Designing a minibinder against Campylobacter RelE

A methionine in the helix near the C-terminus stands out at this site on the addiction module toxin RelE from Campylobacter, with a tyrosine and a phenylalanine nearby and charged residues around the edge.

Target sequence: MYEIVYYNNKITKFINSLESSYKEKAYKMIQELAINGNKLDEQHSKTRCDDIFKIRLKTPRHSIRIFYAFETKLFILHAYAKKDNATKNKDLEICVKRLKDIKRMLTV

The starting design is a 63-residue minibinder: GTFTVKGIRFVLDKENRILRYAVNGKEYAVKLELKKITVLQILKLNILILLRSDGSVAVNVEN

A model of the two together, with the target as the first chain:
Amino acid sequence: MYEIVYYNNKITKFINSLESSYKEKAYKMIQELAINGNKLDEQHSKTRCDDIFKIRLKTPRHSIRIFYAFETKLFILHAYAKKDNATKNKDLEICVKRLKDIKRMLTV
Amino acid sequence: GTFTVKGIRFVLDKENRILRYAVNGKEYAVKLELKKITVLQILKLNILILLRSDGSVAVNVEN
Repeated sequence: MYEIVYYNNKITKFINSLESSYKEKAYKMIQELAINGNKLDEQHSKTRCDDIFKIRLKTPRHSIRIFYAFETKLFILHAYAKKDNATKNKDLEICVKRLKDIKRMLTV
Repeated sequence: GTFTVKGIRFVLDKENRILRYAVNGKEYAVKLELKKITVLQILKLNILILLRSDGSVAVNVEN
């Protein structure tokens, strides 16, 4: 089982702001990744960055994205509600920077 | 060892792997694990701290 590391408390605050059933589902999906390792399916997809993946959680009102990477641990890098008109560039750039910093810290 | 991040002074007890710091007059202590990233939320700062096997400390700060 991988240890789960949330990059900051804004991620958990966002997940905790979801309706109770979706909050529970988000944490269950994260825990399943920690137990089983990475996977690709309808709710787990690649990003443009090779090492960064996302959970796609659809609600009646929102599409939720939770970005993660496996670097000896399961790092939860970012989470937000997707707007249809929003580009992914800024959100993915945040994740790329965070993962780069994690990798640098771990390498030495 | 002692180091400073954004005006916050950290004191590492390497033998016990305890990181001590003070914020607004309150003292805190956090147990570190070797080769594990510890995430601290201090004021507006997100601070990642890693104690490496050679005893060095890696630090990353984000607002």

All structures and outcomes here are computed by a structure prediction model rather than measured, so real binding may differ.

The binder meets RelE with three strands. Its Leu48, Leu50, Ala58 and Asn60 gather around that methionine, target Met105, while its Lys36 and Glu62 form salt bridges further out. Each design is made from the best so far, called the working design, and compared with it. Replacements always refer to the binder.

E62S shortens a glutamate that forms a salt bridge with target Arg98. The predicted effect is negative. The model cannot place this binder with confidence, so the loss of the charge pair is a plausible cause but only an inference.

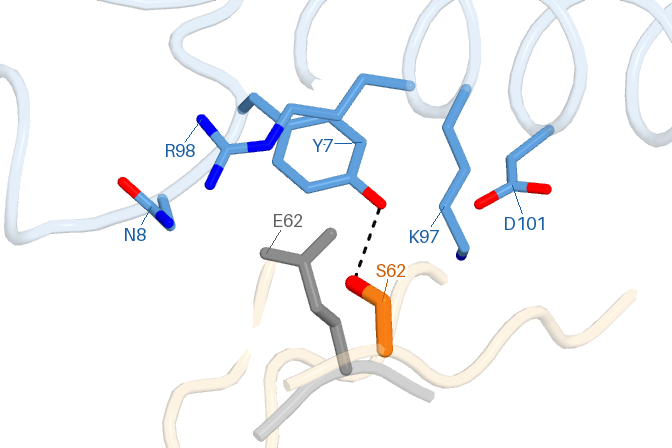
E62S is shown near target Tyr7, Asn8 and Arg98, with the old side chain gray, the new one orange and target residues blue, as in all close-ups. Each close-up shows one of several predicted models, with close polar atoms joined by dashes; the discussion ignores those that don't recur across predictions.

K36L puts leucine in place of a lysine that lies against target Glu3 and pairs with its charge. This design comes out behind in the prediction. Its position on the target is uncertain, though a hydrocarbon side chain is probably a poor neighbour for that acid.

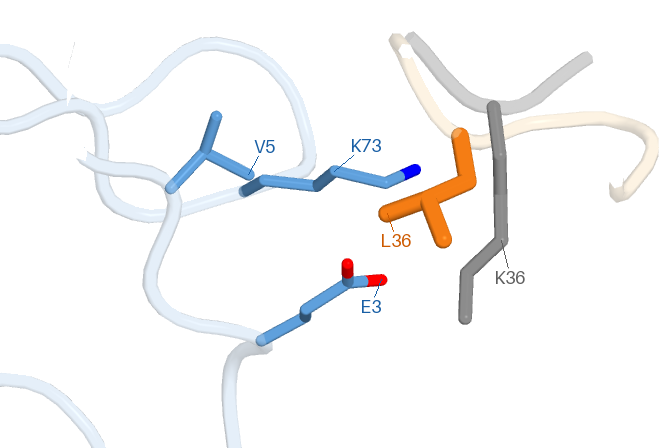
K36L is overlaid on the earlier design's pose, beside target Glu3, Val5 and Lys73.

I37F exchanges an isoleucine resting on target Phe75 for an aromatic ring. The modelled interface improves greatly, and this becomes the working design. Phe37 keeps the Phe75 contact and also reaches target Val5, Lys73, Met105 and Leu106. The ring appears to fill a largely hydrophobic space between the target's strands and helix that isoleucine cannot span. Contacts shift elsewhere too: binder Val39 meets target Asn8 and binder Asn60 gains a hydrogen bond to target Arg104, while the losses include the salt bridge from binder Lys36 to target Glu3.

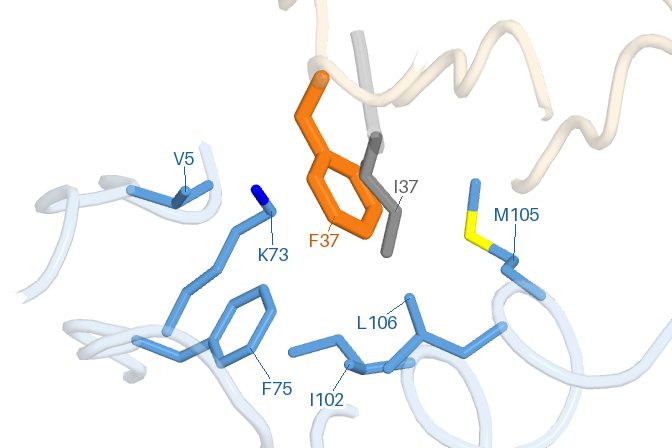
I37F is shown among target Val5, Lys73, Phe75, Met105 and Leu106.

L48F enlarges a leucine that sits against target Tyr7 and Met105. Here the predicted effect is strongly negative. No reliable arrangement of the complex emerges; the leucine may already fill the available space, leaving no room for a rigid ring.

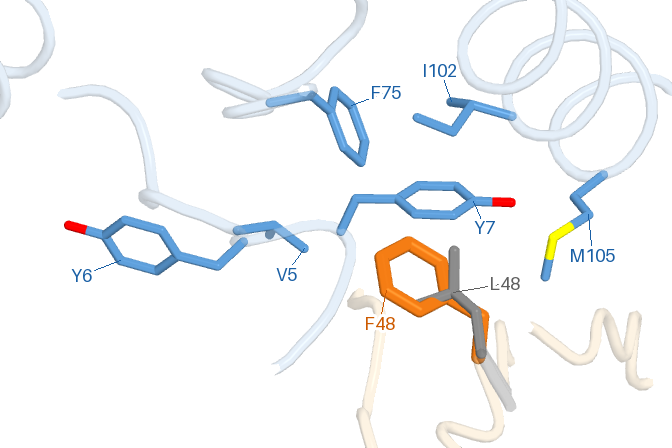
L48F is shown with target Tyr7, Phe75, Ile102 and Met105.

N60L replaces an asparagine that hydrogen-bonds to target Tyr7, Asp101 and Arg104. The design falls far behind in the prediction. Leu60 touches target Tyr7, Asp101 and Met105, but its side chain cannot form hydrogen bonds. Since the two residues are similar in size, the polar amide is probably what matters.

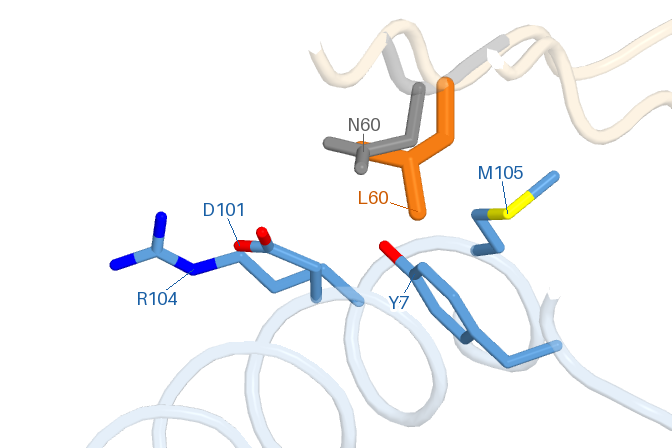
N60L is shown beside target Tyr7, Asp101, Arg104 and Met105.

V39T+R52D alters a valine touching target Asn8, along with an arginine that lies against target Val108 and hydrogen-bonds to the backbone of target Met105 and Thr107. The modelled interface deteriorates sharply. Thr39 keeps the Asn8 contact, whereas Asp52 loses the hydrogen bonds and only grazes Val108. Aspartate cannot donate to backbone carbonyls as arginine does, which makes R52D the likelier cause, although the two replacements are not separated.

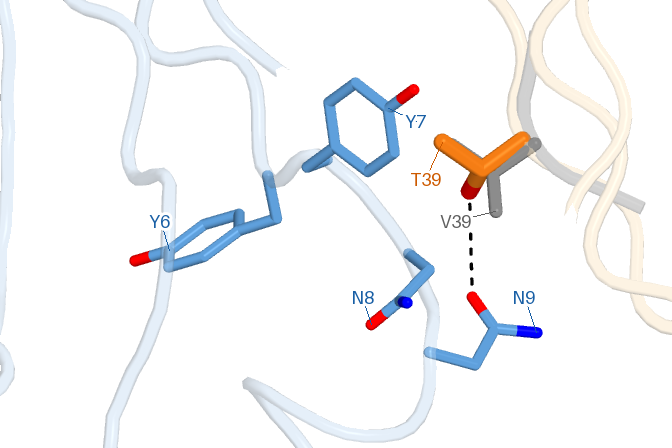
V39T is shown near target Tyr7, Asn8 and Asn9.

L48W+N60Y puts large aromatics in place of the leucine against target Tyr7 and Met105 and the asparagine bonded to target Tyr7, Asp101 and Arg104. The pair comes out far behind in the prediction. The model finds no convincing placement, perhaps because the rings crowd the area around target Tyr7.

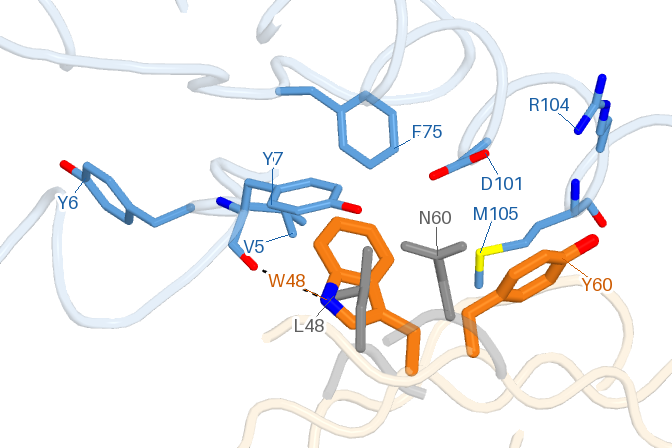
L48W+N60Y is shown with target Tyr7, Asp101, Arg104 and Met105.

Y21F+Q41E changes a tyrosine with no consistent target contact and a glutamine that only brushes target Asn9 and Lys13. The predicted effect is positive, and both replacements join Phe37 in the working design. Glu41 settles against Asn9 and forms a salt bridge with Lys13, while Phe21 remains out of steady contact. Among other shifts, binder Lys36 regains its pairing with target Glu3, binder Glu62 gains a hydrogen bond to target Asn8, and binder Asn60 loses its bond to target Asp101. The new charge pair is the most natural explanation, but a contribution from Y21F cannot be excluded.

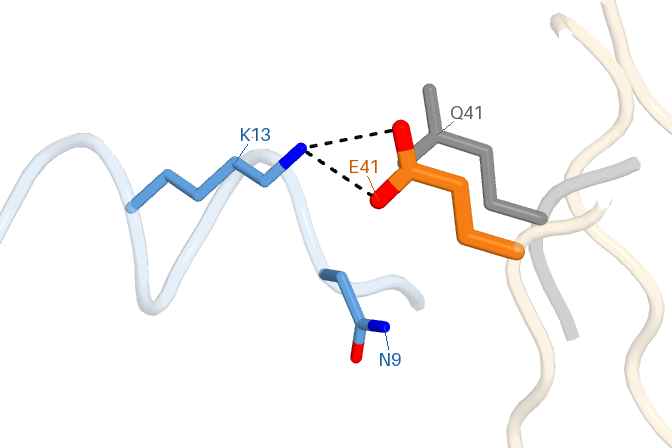
Q41E is shown beside target Asn9 and Lys13.

K35Q removes the charge from a lysine whose backbone hydrogen-bonds to target Lys73. The predicted effect is neutral, so the working design stays as it is. Binder Glu41 slips away from target Asn9, but the bond to Lys73 persists, as expected for one made by the main chain.

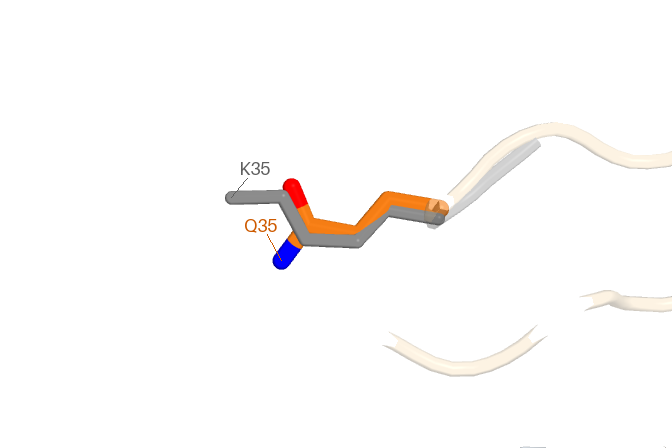
K35Q is shown with no target residue close enough to draw.

G1D+K44D introduces acids at the binder's N-terminus and in a loop, neither of which steadily touches RelE. The design comes out about level in the prediction and is not carried forward. Neither aspartate finds a lasting partner, which probably explains why the added charge matters so little.

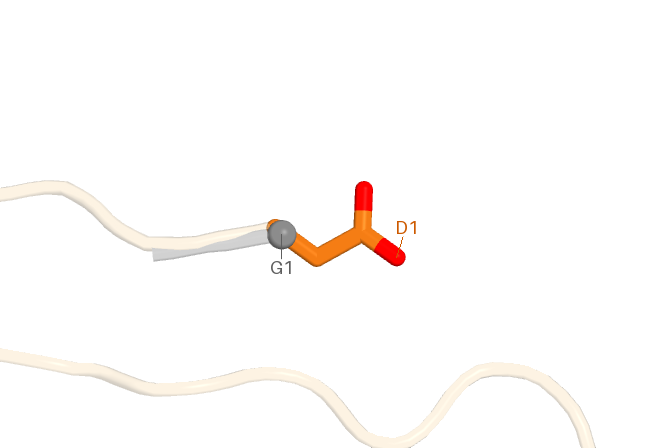
G1D is shown without any target residue in drawing range.

L48Y+N60L changes the leucine lying on target Tyr7 and Met105 together with the asparagine, which now hydrogen-bonds to target Tyr7 and touches target Asp101 and Met105. The modelled interface deteriorates severely. The complex is too uncertain for contacts to be read. Both extra bulk at binder position 48 and the loss of the amide at 60 were unfavorable alone, so either could contribute.

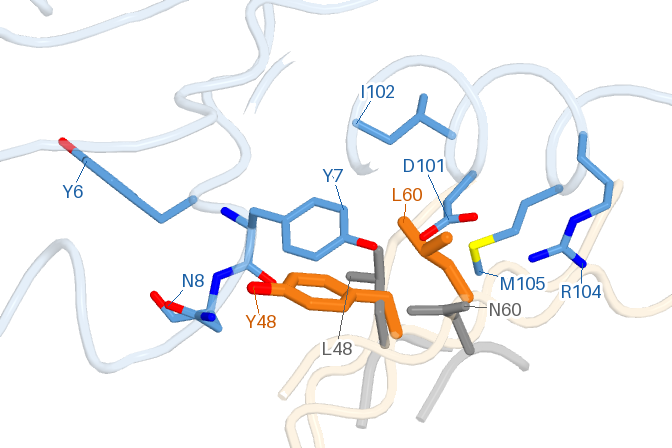
L48Y+N60L is overlaid on the earlier design's pose, near target Tyr7, Asp101 and Met105.

K35G strips the whole side chain from the residue whose backbone bonds to target Lys73. The modelled interface is about as good as before, and the working design keeps its lysine. Glycine makes the same hydrogen bond, again suggesting that this position contributes through its main chain.

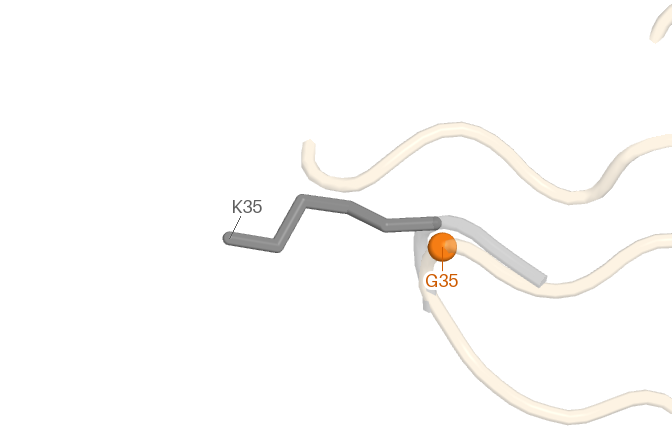
K35G is shown with no target residue near enough to include.

L43D swaps a loop leucine, which has no regular contact with the target, for aspartate. The prediction shows little change, and the replacement is not kept. Asp43 also stays clear of RelE, so the interface seems not to need a hydrophobic residue there.

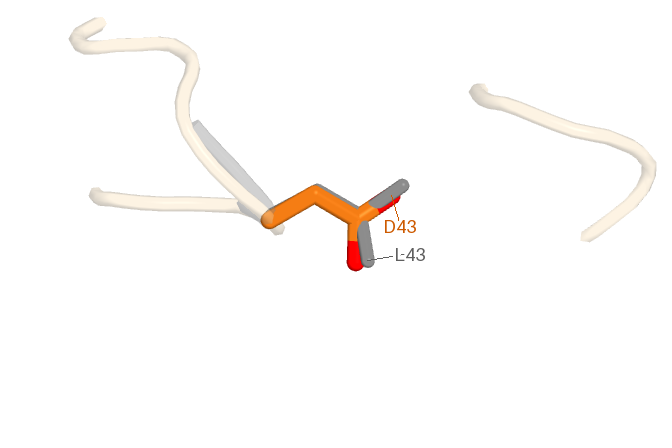
L43D is shown with the target too distant to draw.

N46R+R52K lengthens an asparagine touching target Asn8 and substitutes lysine for the arginine that meets target Val108 and the backbone of target Met105 and Thr107. The predicted effect is large and negative. No trustworthy pose is available to explain it. Lysine keeps the charge but lacks arginine's broad, flat hydrogen-bonding group, and Arg46 may be too long for its place; either could be responsible.

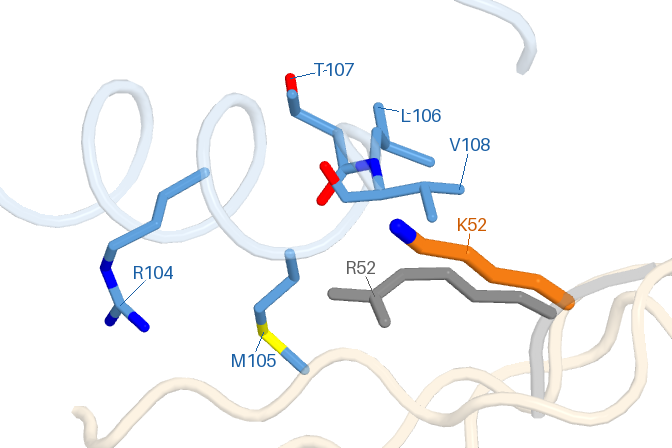
R52K is overlaid on the earlier design's pose, beside target Met105, Thr107 and Val108.

N60L is now made alone in the working design that carries Phe21 and Glu41, where the asparagine bonds to target Tyr7 and rests against target Asp101 and Met105. Once more it comes out far behind in the prediction. Leucine touches the same residues without the hydrogen bond, and the salt bridge from binder Lys36 to target Glu3 disappears. Both designs with N60L alone give up this position's bond to Tyr7, which points to that bond as important.

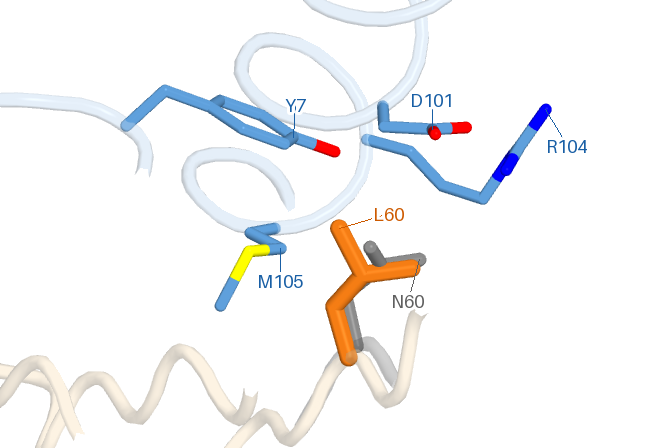
N60L is shown among target Tyr7, Asp101, Arg104 and Met105.

K35N+N63W varies the lysine with the backbone bond to target Lys73 and the binder's terminal asparagine, which makes only glancing contact with target Lys10. The predicted effect is roughly neutral, and neither replacement is adopted. Asn35 preserves the bond, and Trp63 engages Lys10 just as lightly despite its size. Binder Lys36 loses its salt bridge to target Glu3 without evident cost, so that bridge alone may not explain the K36L result.

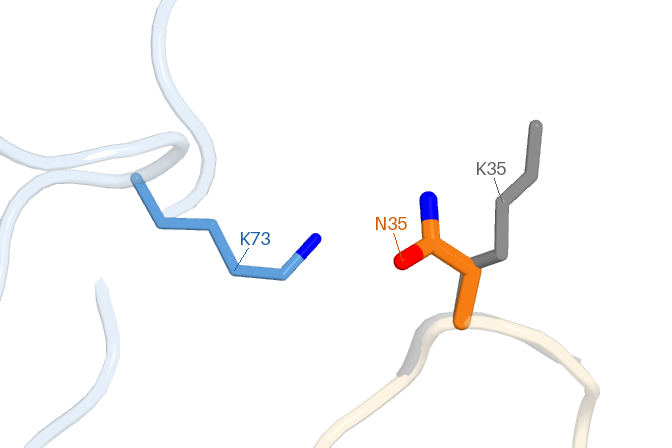
K35N is shown next to target Lys73.

R52S+E62D shortens both the arginine that contacts target Met105, Thr107 and Val108 and the glutamate that hydrogen-bonds to target Asn8 and pairs with target Arg98. The modelled interface deteriorates greatly. Ser52 scarcely reaches Val108, and Asp62 loses its partners and merely skims target Tyr7 and Lys97. The binder's Lys36 salt bridge goes too. Both new side chains look too short for the original interactions, though their shares of the loss cannot be told apart.

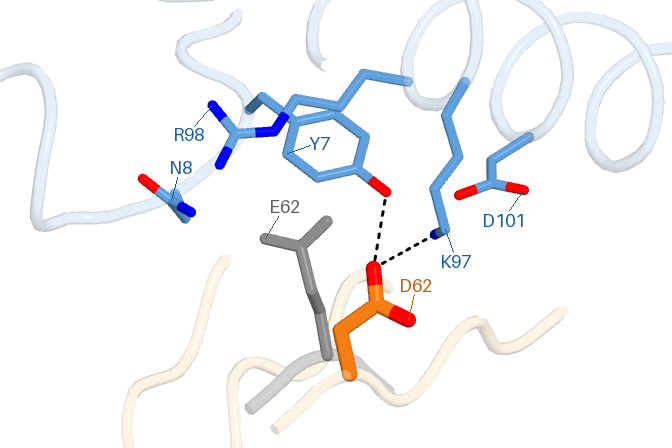
E62D is shown near target Tyr7, Asn8, Lys97 and Arg98.

F37P puts proline in place of the ring that contacts target Val5, Lys73, Phe75, Met105 and Leu106. In the prediction, this design lands far behind. Pro37 retains only the Val5 contact, and the backbone bond from binder Lys35 to target Lys73 is among the other losses. Proline probably both empties the hydrophobic space and distorts the binder's strand.

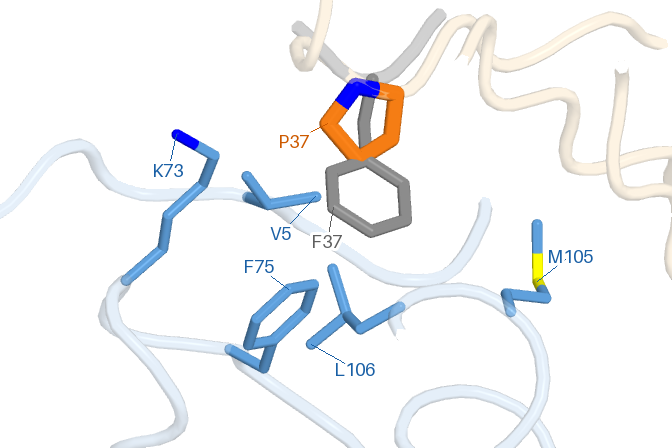
F37P is shown with target Val5, Lys73, Phe75, Met105 and Leu106.

A58V adds bulk to an alanine lying against target Met105. The predicted effect is negative. Valine touches the same methionine, so the contacts do not explain the result; a branched side chain may simply fit less comfortably.

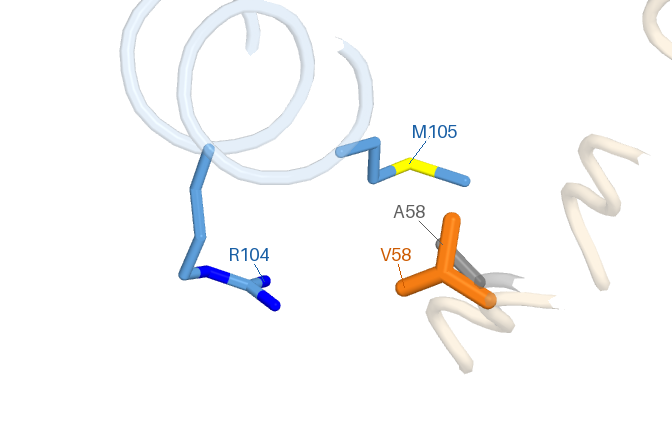
A58V is shown beside target Arg104 and Met105.

The best design overall carries Y21F+I37F+Q41E and comes out far ahead of the start in the prediction, with a confidently modelled interface.

Final sequence: GTFTVKGIRFVLDKENRILRFAVNGKEYAVKLELKKFTVLEILKLNILILLRSDGSVAVNVEN

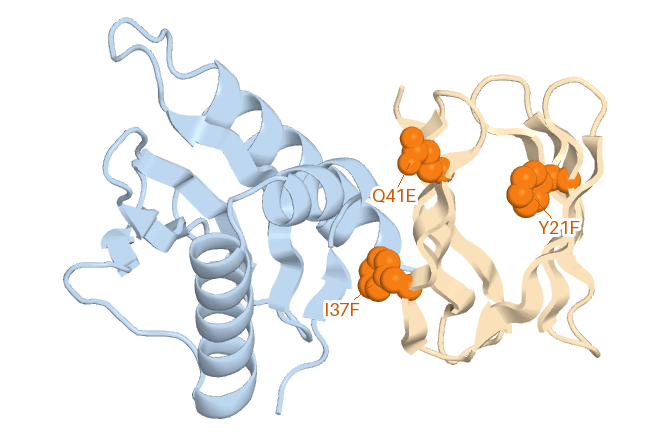
The whole final complex is shown with the target pale blue, the binder pale orange and the side chains of Y21F+I37F+Q41E as orange spheres.

Against RelE, the predictions favor a closely fitted hydrophobic centre around target Met105. The clearest gain is phenylalanine at binder position 37, reaching from target Val5 and Phe75 across to Met105 and Leu106. Its neighbours do better at their existing size, with leucine preferred to aromatics at binder position 48 and alanine to valine at 58. Binder Leu50 also belongs to this patch, but is never varied.

Around that centre, the predictions favor polar side chains that reach specific partners: binder Asn60 for target Tyr7, binder Glu62 for target Arg98, and lysine over leucine at binder position 36 near target Glu3. Binder Arg52 on the target's C-terminal backbone and binder Glu41 opposite target Lys13 also look valuable, though the evidence for each comes only from paired replacements. Binder position 35 accepts varied side chains while keeping its backbone bond, and the replacements tried at 1, 43, 44 and 63 make little difference. The changes to avoid in the binder, on these predictions, are proline at 37, added bulk at 48 or 58, leucine at 60, and shortening the side chain at 62 or, probably, at 52.